# An antibody Fv against the N-terminal domain of a GspE-type protein

The target was a bacterial sequence annotated as containing the N-terminal domain of type II secretion protein GspE.

Target sequence: MAIEEYEKRFGAIAVEQGYISLEQLLEAMKVQVTEDIEQKKHRPIGQILFELGYMSDSQIEEVLDLVVPKNG

Starting Fv: VH: QVQLVQSGAEVKKPGASVKVSCKVSGYTFRRILIHWVRQAPGKGLEWMGGFWLRRGDAIYAQKFQGRVTMTEDTSTDTAYMELSSLRSEDTAVYYCATGDPRFLYFFRLEPWGRGTLVTVSS VL: QSALTQPPSASGSPGQSVTISCTGTSSNVLDDRGLSWYQQHPGKAPKLMIYEASKRPSGVPDRFSGSKSGNTASLTVSGLQAEDEADYYCSSHEDGPFTLVFGTGTKVTVL

The two are predicted to dock like this:
Amino acid sequence: MAIEEYEKRFGAIAVEQGYISLEQLLEAMKVQVTEDIEQKKHRPIGQILFELGYMSDSQIEEVLDLVVPKNG
Amino acid sequence: QVQLVQSGAEVKKPGASVKVSCKVSGYTFRRILIHWVRQAPGKGLEWMGGFWLRRGDAIYAQKFQGRVTMTEDTSTDTAYMELSSLRSEDTAVYYCATGDPRFLYFFRLEPWGRGTLVTVSS
Amino acid sequence: QSALTQPPSASGSPGQSVTISCTGTSSNVLDDRGLSWYQQHPGKAPKLMIYEASKRPSGVPDRFSGSKSGNTASLTVSGLQAEDEADYYCSSHEDGPFTLVFGTGTKVTVL
């Protein structure tokens, strides 16, 4: 699974869990794409959402556990 | 800032086991991914596996599956790597290193422990 | 699991540039976001020099630069100095959420 697929799953799951709205995700994605294009930088979507104040550390941890489930 | 303090050097006989510790401090994010990497004398770096501190699960490199066990003591924030059925080729420096606790998508190992020399001799 | 290929050695004179290659395999195609470079002096732990193919951590001088083209990554050390004499390893994310593989390592000698 490519790293891009994990980032997409993070955003989708954060919306599905109700931690952010679709509008908040799209705002963070716009920031991310703008930085990739204009500044040649890439911040993970979870970091941008945290720094915008839309997700707490505990919400990020919960979503990460769903994106990267425990080995069974 | 995150600090990793490893246990001291060990001398073992072939067939024994060794358990190396890595005490973690100075982190603010509760999920920490601890990587274990070894380096035989004069050789390159070899990834052994990773362990999710406080989550409790591991992924082992295929080469070490069945011989390595990674565990933790959450009361002391200490990760452990135990390697069994030791052979002379297991003589190496064993490092713990952490990935960015908030960036699962980008693996960059900083900081590293100072390493633990394990010598396996007959 | 030594999947990434590096030349065993490289050398340059002080002030010159050295470029080290790191080539993935068909089963481990390099991805910018999982690609890192480490410097290791004798007897010391590795030190992160480049992450995400081209980004430098705070405190790493800009004479260290990284790039990737196709399935080959490059680390360039310009303005070569004596302290740059070390072993250099690339690393990449393998298939799996936090699995890693290292390159075979390159010893850089400053002449």

The site spanned helical target residues at the N-terminus (Ile3 to Phe10), in the middle (Gly46 to Phe50) and near the C-terminus (Asp57 to Asp65), together with loops around His42 and Lys70. Numbering is sequential along each chain. All structures and binding effects were computed, and none was measured. Each variant was made from, and compared with, the working design, the best up to that point.

## Light-chain K55Q

Light-chain Lys55 hydrogen-bonded to the backbone of target His42. Relative to the starting design, K55Q was predicted to bind better, and it became the working design. The glutamine lay against target Lys41. Removing a positive charge beside target Lys40 and Lys41 may have eased repulsion.

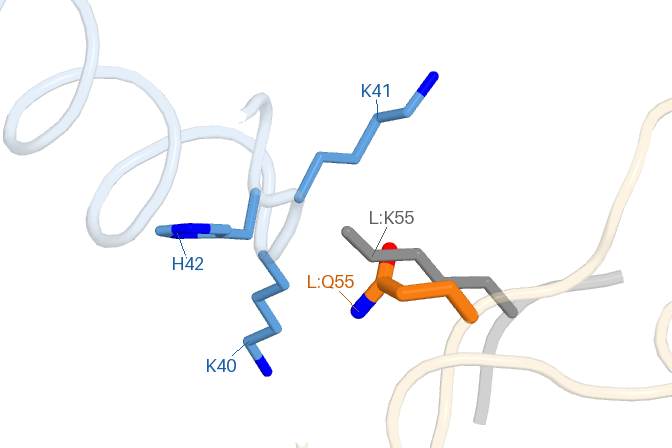
Light-chain K55Q, with the old side chain in gray, the new in orange, and target Lys40, Lys41 and His42 in blue. Throughout, dashed lines are the polar contacts of just the one model drawn; some don't hold up in repeat predictions, and the text doesn't count them.

## Heavy-chain I59Q + F103V

Heavy-chain Ile59 touched target Asn71, while Phe103 covered target Pro44, Gly46, Gln47, Phe50 and Ile60. The pair greatly weakened predicted binding and was discarded. Gln59 only grazed Asn71, and Val103 kept just Pro44. Valine was probably too small for the surface the ring had covered, although either mutation could have contributed.

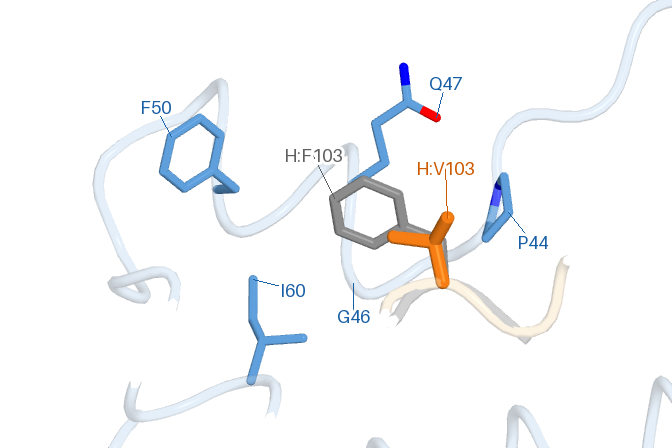
Heavy-chain F103V with target Pro44, Gly46, Gln47, Phe50 and Ile60.

## Heavy-chain T28K + R30N

Heavy-chain Thr28 brushed target Asp57, and the backbone of Arg30 hydrogen-bonded to target Glu61. Binding was expected to be on par with the working design's, and the variant was not adopted. Lys28 found no stable partner, while Asn30 preserved the hydrogen bond, which requires no particular side chain.

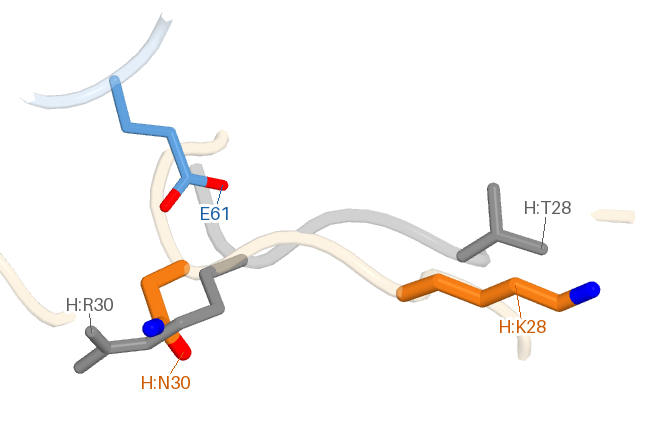
Heavy-chain R30N and T28K with target Glu61.

## Heavy-chain R30H + R31H + A58S + L104F

Heavy-chain Arg30 and Arg31 bonded through their backbones to target Glu61, and Arg31 formed a salt bridge with target Asp65. The Ala58 backbone bonded to target Asn71, and Leu104 rested against target Tyr6 and Glu7. With these mutations, binding was expected to stay level, so the working design stood.

His30 and Ser58 kept their backbone bonds. His31 lost both its backbone bond and the salt bridge, while Phe104 extended to target Ile3, Phe10, Leu64 and Val67. Added nonpolar contact may have offset the polar losses, or neither may have mattered much.

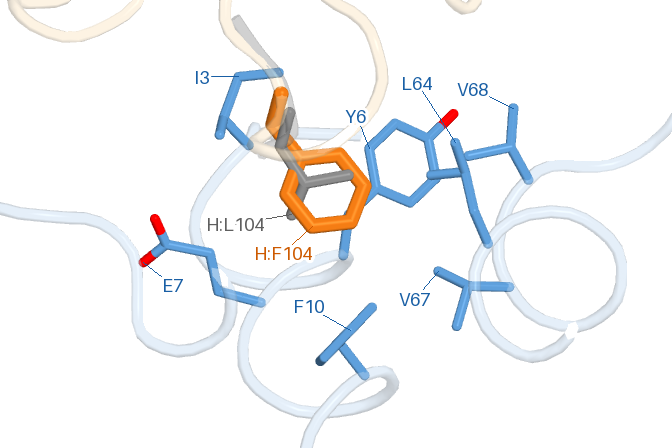
Heavy-chain L104F with target Ile3, Tyr6, Glu7, Phe10, Leu64, Val67 and Val68.

## Heavy-chain R31K + L104N

Heavy-chain Arg31 engaged target Glu61 and Asp65, and Leu104 lay on target Tyr6 and Glu7. This variant was predicted to bind worse and was dropped. Lys31 retained the Asp65 salt bridge, but Asn104 left its former partners and merely skimmed target Pro44. Loss of the hydrophobic side chain was the likelier cause.

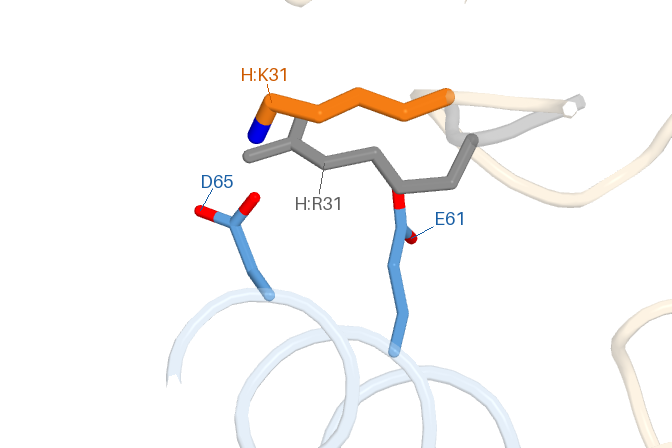
Heavy-chain R31K with target Glu61 and Asp65, the old binder laid onto the new pose.

## Heavy-chain R55V + I59K + R102K + light-chain P97Y

Heavy-chain Arg55 paired with target Asp65 and hydrogen-bonded to target Val68 and Lys70, while Ile59 touched target Asn71. Heavy-chain Arg102 paired with target Asp57 and touched Ile60, and light-chain Pro97 met target Val68. The combination sharply weakened predicted binding and was rejected. The complex could not be modelled reliably, so no individual cause could be assigned, although valine could not have supplied the Asp65 salt bridge.

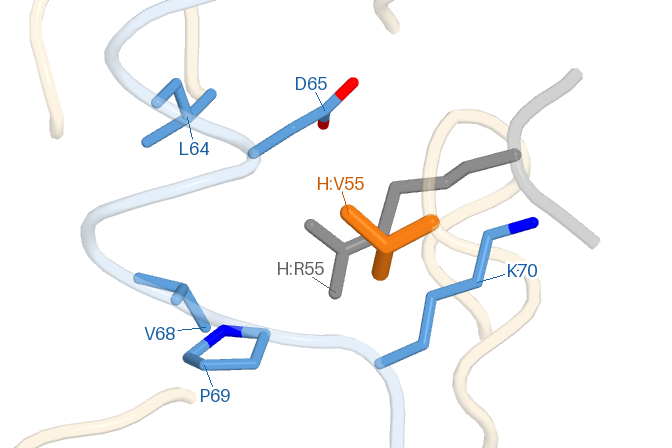
Heavy-chain R55V laid onto the earlier design's pose, with target Leu64, Asp65, Val68, Pro69 and Lys70.

## Heavy-chain F103Q + L104N

Heavy-chain Phe103 covered the target patch around Pro44 and Phe50, and Leu104 adjoined target Tyr6 and Glu7. Binding was expected to be far weaker than the working design's, and the pair was set aside. Gln103 kept only target Gln47, and Asn104 scarcely reached Pro44. The polar amides were probably poor substitutes for the hydrophobic tip of CDR-H3.

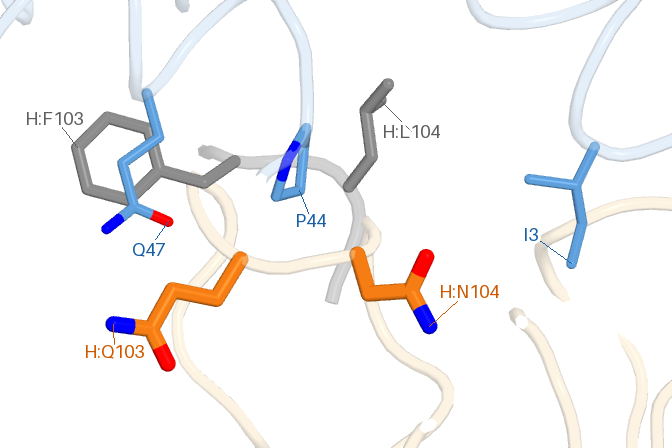
Heavy-chain F103Q and L104N with target Ile3, Pro44 and Gln47, the old binder laid onto the new pose.

## Heavy-chain L104D + light-chain R33K

Heavy-chain Leu104 contacted target Tyr6 and Glu7. Light-chain Arg33 touched target Ile3 and Glu4, paired with Glu7 and hydrogen-bonded to His42. Binding was expected to decrease, and neither mutation was kept. Asp104 touched target Pro44 but brought a negative charge close to Glu7, a plausible source of repulsion. Lys33 paired with Glu4 instead of Glu7 and lost the hydrogen bond.

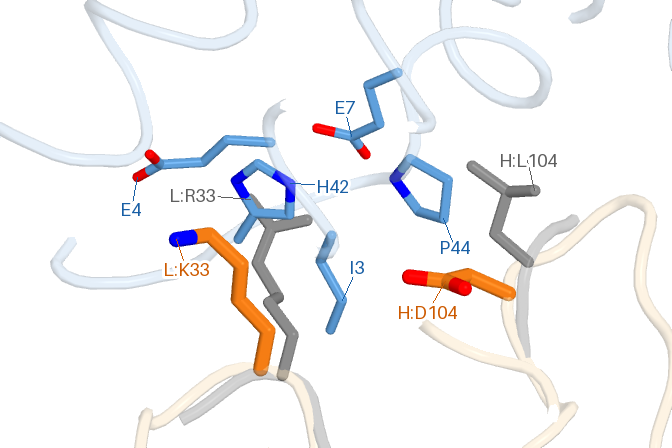
Light-chain R33K and heavy-chain L104D with target Ile3, Glu4, Glu7, His42 and Pro44, the old binder laid onto the new pose.

## Heavy-chain P101A + Y105R + light-chain R33Y + F98W

Heavy-chain Pro101 touched target Leu64, and Tyr105 lay on target Pro44 and hydrogen-bonded to Gln47. Light-chain Arg33 engaged target Ile3, Glu4, Glu7 and His42, while Phe98 had no lasting contact. The variant was predicted to bind better and became the working design.

Ala101 largely withdrew from Leu64, Arg105 stayed on Pro44, Tyr33 settled against target Ile3 and Tyr6, and Trp98 grazed target Val68 and Asn71. Aromatic contact with the N-terminal helix may have helped, but no mutation could be credited separately. The Arg33 salt bridge was apparently dispensable in this setting.

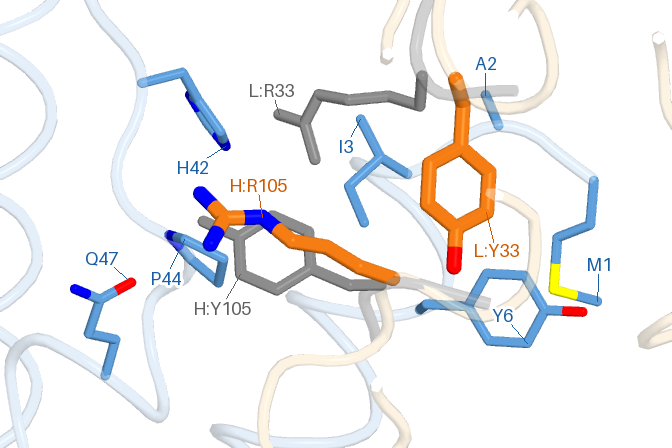
Light-chain R33Y and heavy-chain Y105R with target Ile3, Tyr6, His42, Pro44 and Gln47.

## Heavy-chain F29L + R102K + L104K + light-chain Y33K

Heavy-chain Phe29 lay along target Asp57, Ile60, Glu61 and Leu64, and Arg102 touched target Phe50 and paired with Asp57. Heavy-chain Leu104 and light-chain Tyr33 both met target Tyr6, and Tyr33 also met Ile3. The set greatly weakened predicted binding and was discarded. No dependable binding geometry emerged. Placing lysines against nonpolar surface may have been costly, but the mutations could not be separated.

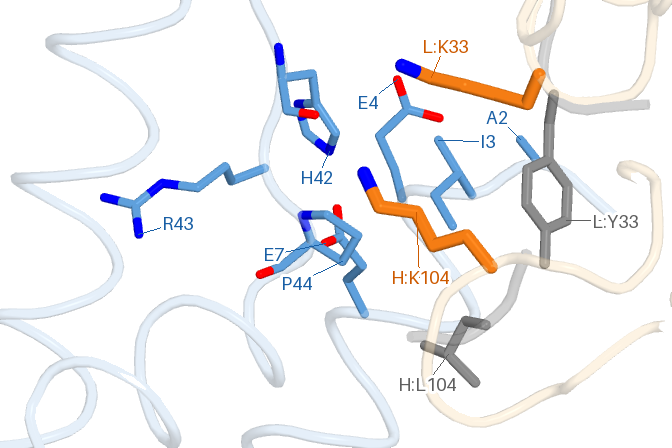
Heavy-chain L104K and light-chain Y33K laid onto the earlier design's pose, with target Ile3, Glu4, Glu7, His42 and Pro44.

## Light-chain D32Y + H93P

Light-chain Asp32 had no persistent target contact, and His93 only brushed target Met1. Binding was expected to be stronger than the working design's, and both mutations were carried forward. Neither new residue held a target contact, so direct interactions did not explain the gain. The effect may have been indirect, since heavy-chain Arg31 gained a salt bridge with target Glu61, Phe103 regained target Phe50, and Arg105 hydrogen-bonded to target Gln47.

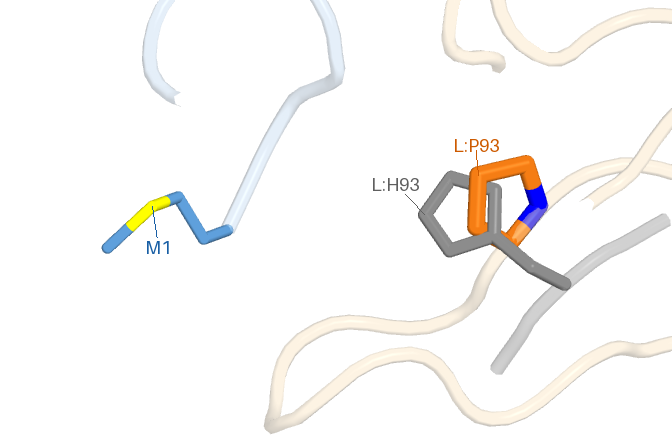
Light-chain H93P with target Met1.

## Heavy-chain L53V

Heavy-chain Leu53, in CDR-H2, made no consistent contact with the target. With L53V, binding was expected to stay level, and leucine was retained. Valine also stayed clear of the target, which probably explained the tolerance, although neighboring contacts rearranged.

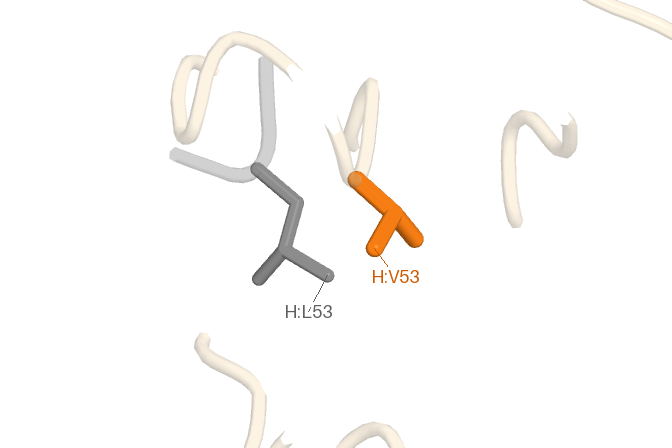
Heavy-chain L53V, with no target residue close enough to be drawn.

## Heavy-chain R102L + E110D

Heavy-chain Arg102 lay against target Phe50 and paired with target Asp57, whereas Glu110 had no regular partner on the target. The variant was predicted to bind far worse and was rejected. Leu102 moved to target Ile60 and Glu61, and Asp110 remained out of contact. Suspicion therefore fell on the lost salt bridge.

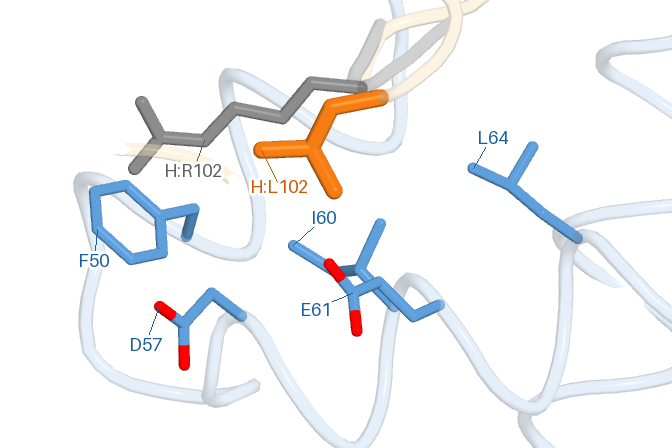
Heavy-chain R102L with target Phe50, Asp57, Ile60, Glu61 and Leu64.

## Heavy-chain R102L

Here the replacement of heavy-chain Arg102, the partner of target Phe50 and Asp57, was made alone. It severely weakened predicted binding and was not kept. Leucine again lay on target Ile60 and Glu61, and heavy-chain Phe29 lost both of those residues. R102L thus sufficed for a large loss, probably because it removed the charge pairing and disturbed its neighbor.

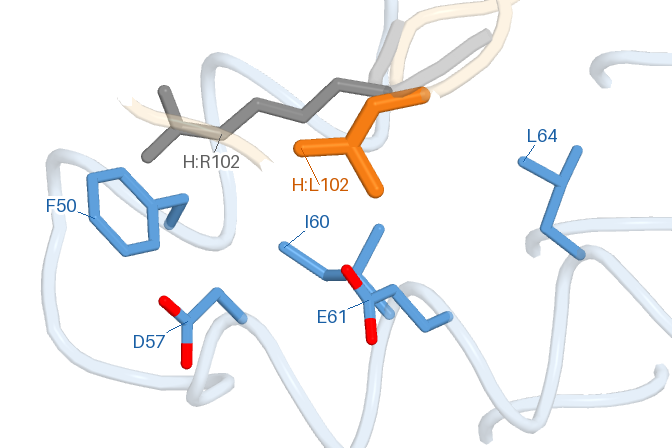
Heavy-chain R102L as a single mutation, with target Phe50, Asp57, Ile60, Glu61 and Leu64.

## Light-chain G96D

Light-chain Gly96 made only glancing contact with target Met1. Binding of the G96D variant was expected to match the working design's, so glycine stayed. Asp96 hydrogen-bonded to target Tyr6, but the bond may only have repaid the cost of displacing water from the polar groups.

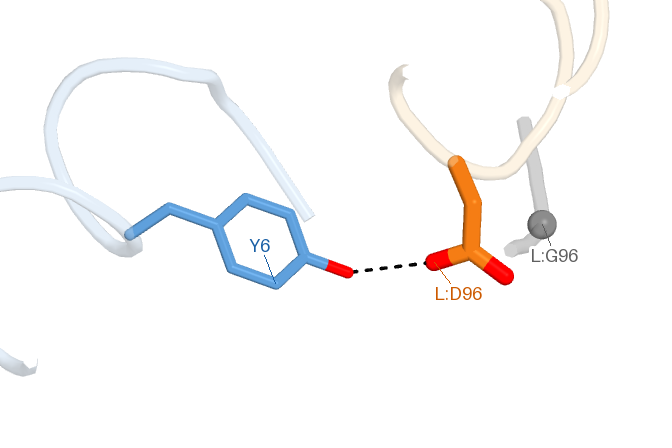
Light-chain G96D with target Tyr6, the old binder laid onto the new pose.

## Heavy-chain R102Y

Heavy-chain Arg102 still combined contact with target Phe50 and a salt bridge to target Asp57. With R102Y, binding was expected to decrease, and arginine was retained. Tyr102 hydrogen-bonded to the backbone of that aspartate and lay against it, target Ile60 and Glu61. These contacts may explain why the predicted loss was smaller than with leucine, though they apparently could not replace arginine's.

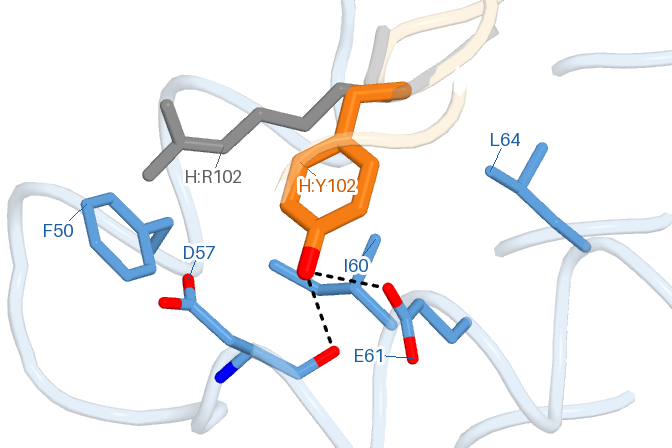
Heavy-chain R102Y with target Phe50, Asp57, Ile60, Glu61 and Leu64.

## Heavy-chain D57W + F103H + light-chain D31L + G34W

Heavy-chain Asp57 engaged target Lys70 and Asn71, and Phe103 covered target Pro44, Gly46, Gln47 and Phe50. Light-chain Asp31 touched target Ala2 and bonded to the backbone of target Ile3, which Gly34 grazed. The variant was predicted to bind far worse and was discarded.

The binder shifted on the target. Trp57 reached target Asp65, Val68 and Lys70, and Trp34 met target Ile3, Glu7, His42 and Pro44. His103 kept only Gln47 and Phe50, and Leu31 lost the hydrogen bond. The bulky tryptophans may have displaced a better fit, but no mutation was isolated.

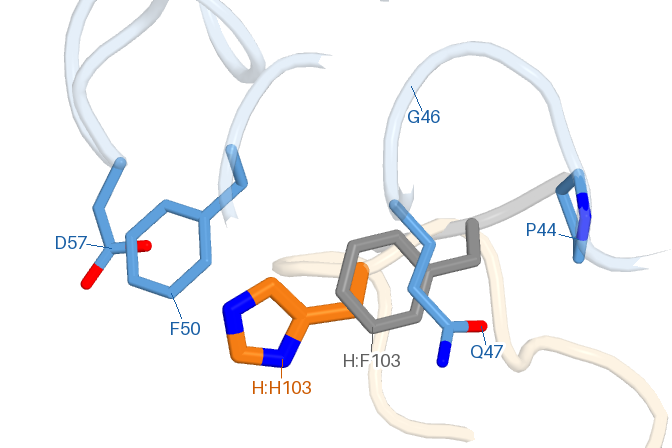
Heavy-chain F103H with target Pro44, Gly46, Gln47, Phe50 and Asp57.

## The final design

The best design carried heavy-chain P101A + Y105R and light-chain D32Y + R33Y + K55Q + H93P + F98W. It was predicted to bind far better than the starting Fv, with moderate confidence in the modelled interface.

Final Fv: VH: QVQLVQSGAEVKKPGASVKVSCKVSGYTFRRILIHWVRQAPGKGLEWMGGFWLRRGDAIYAQKFQGRVTMTEDTSTDTAYMELSSLRSEDTAVYYCATGDARFLRFFRLEPWGRGTLVTVSS VL: QSALTQPPSASGSPGQSVTISCTGTSSNVLDYYGLSWYQQHPGKAPKLMIYEASQRPSGVPDRFSGSKSGNTASLTVSGLQAEDEADYYCSSPEDGPWTLVFGTGTKVTVL

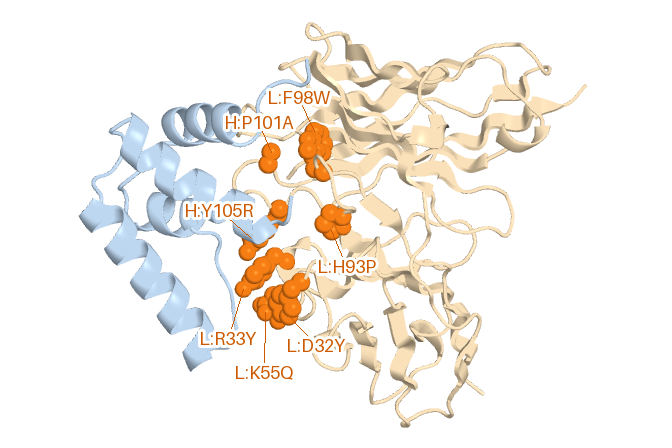
The final complex, with the target pale blue, the binder pale orange and side chains that differ from the start as orange spheres.

## What the predictions favored

CDR-H3 appeared to carry the center of the interface. The clearest preference was for arginine at heavy-chain 102, against target Asp57 and Phe50. Leucine and tyrosine each lowered predicted binding alone, and lysine appeared only in combinations that fared badly. Evidence from combined mutations favored phenylalanine at heavy-chain 103, over target Pro44 to Phe50, and leucine or phenylalanine at 104, beside target Tyr6 and Phe10.

Around this center, the final model placed heavy-chain Phe29 on target Ile60 and Leu64, and heavy-chain Arg31 and Arg55 against the acidic Glu61 and Asp65 stretch, although a variant lacking Arg31 was tolerated. Neutral glutamine was favored at light-chain 55, beside the target's lysines. Light-chain Tyr33, against target Ile3, and heavy-chain Arg105, against target Pro44 and Gln47, were supported only as part of a group.

The predictions argued against losing heavy-chain Arg102, putting smaller or more polar residues at 103, or placing polar or charged ones at 104, including an acid near target Glu7. Additional hydrogen bonds or bulky side chains did not by themselves ensure better predicted binding.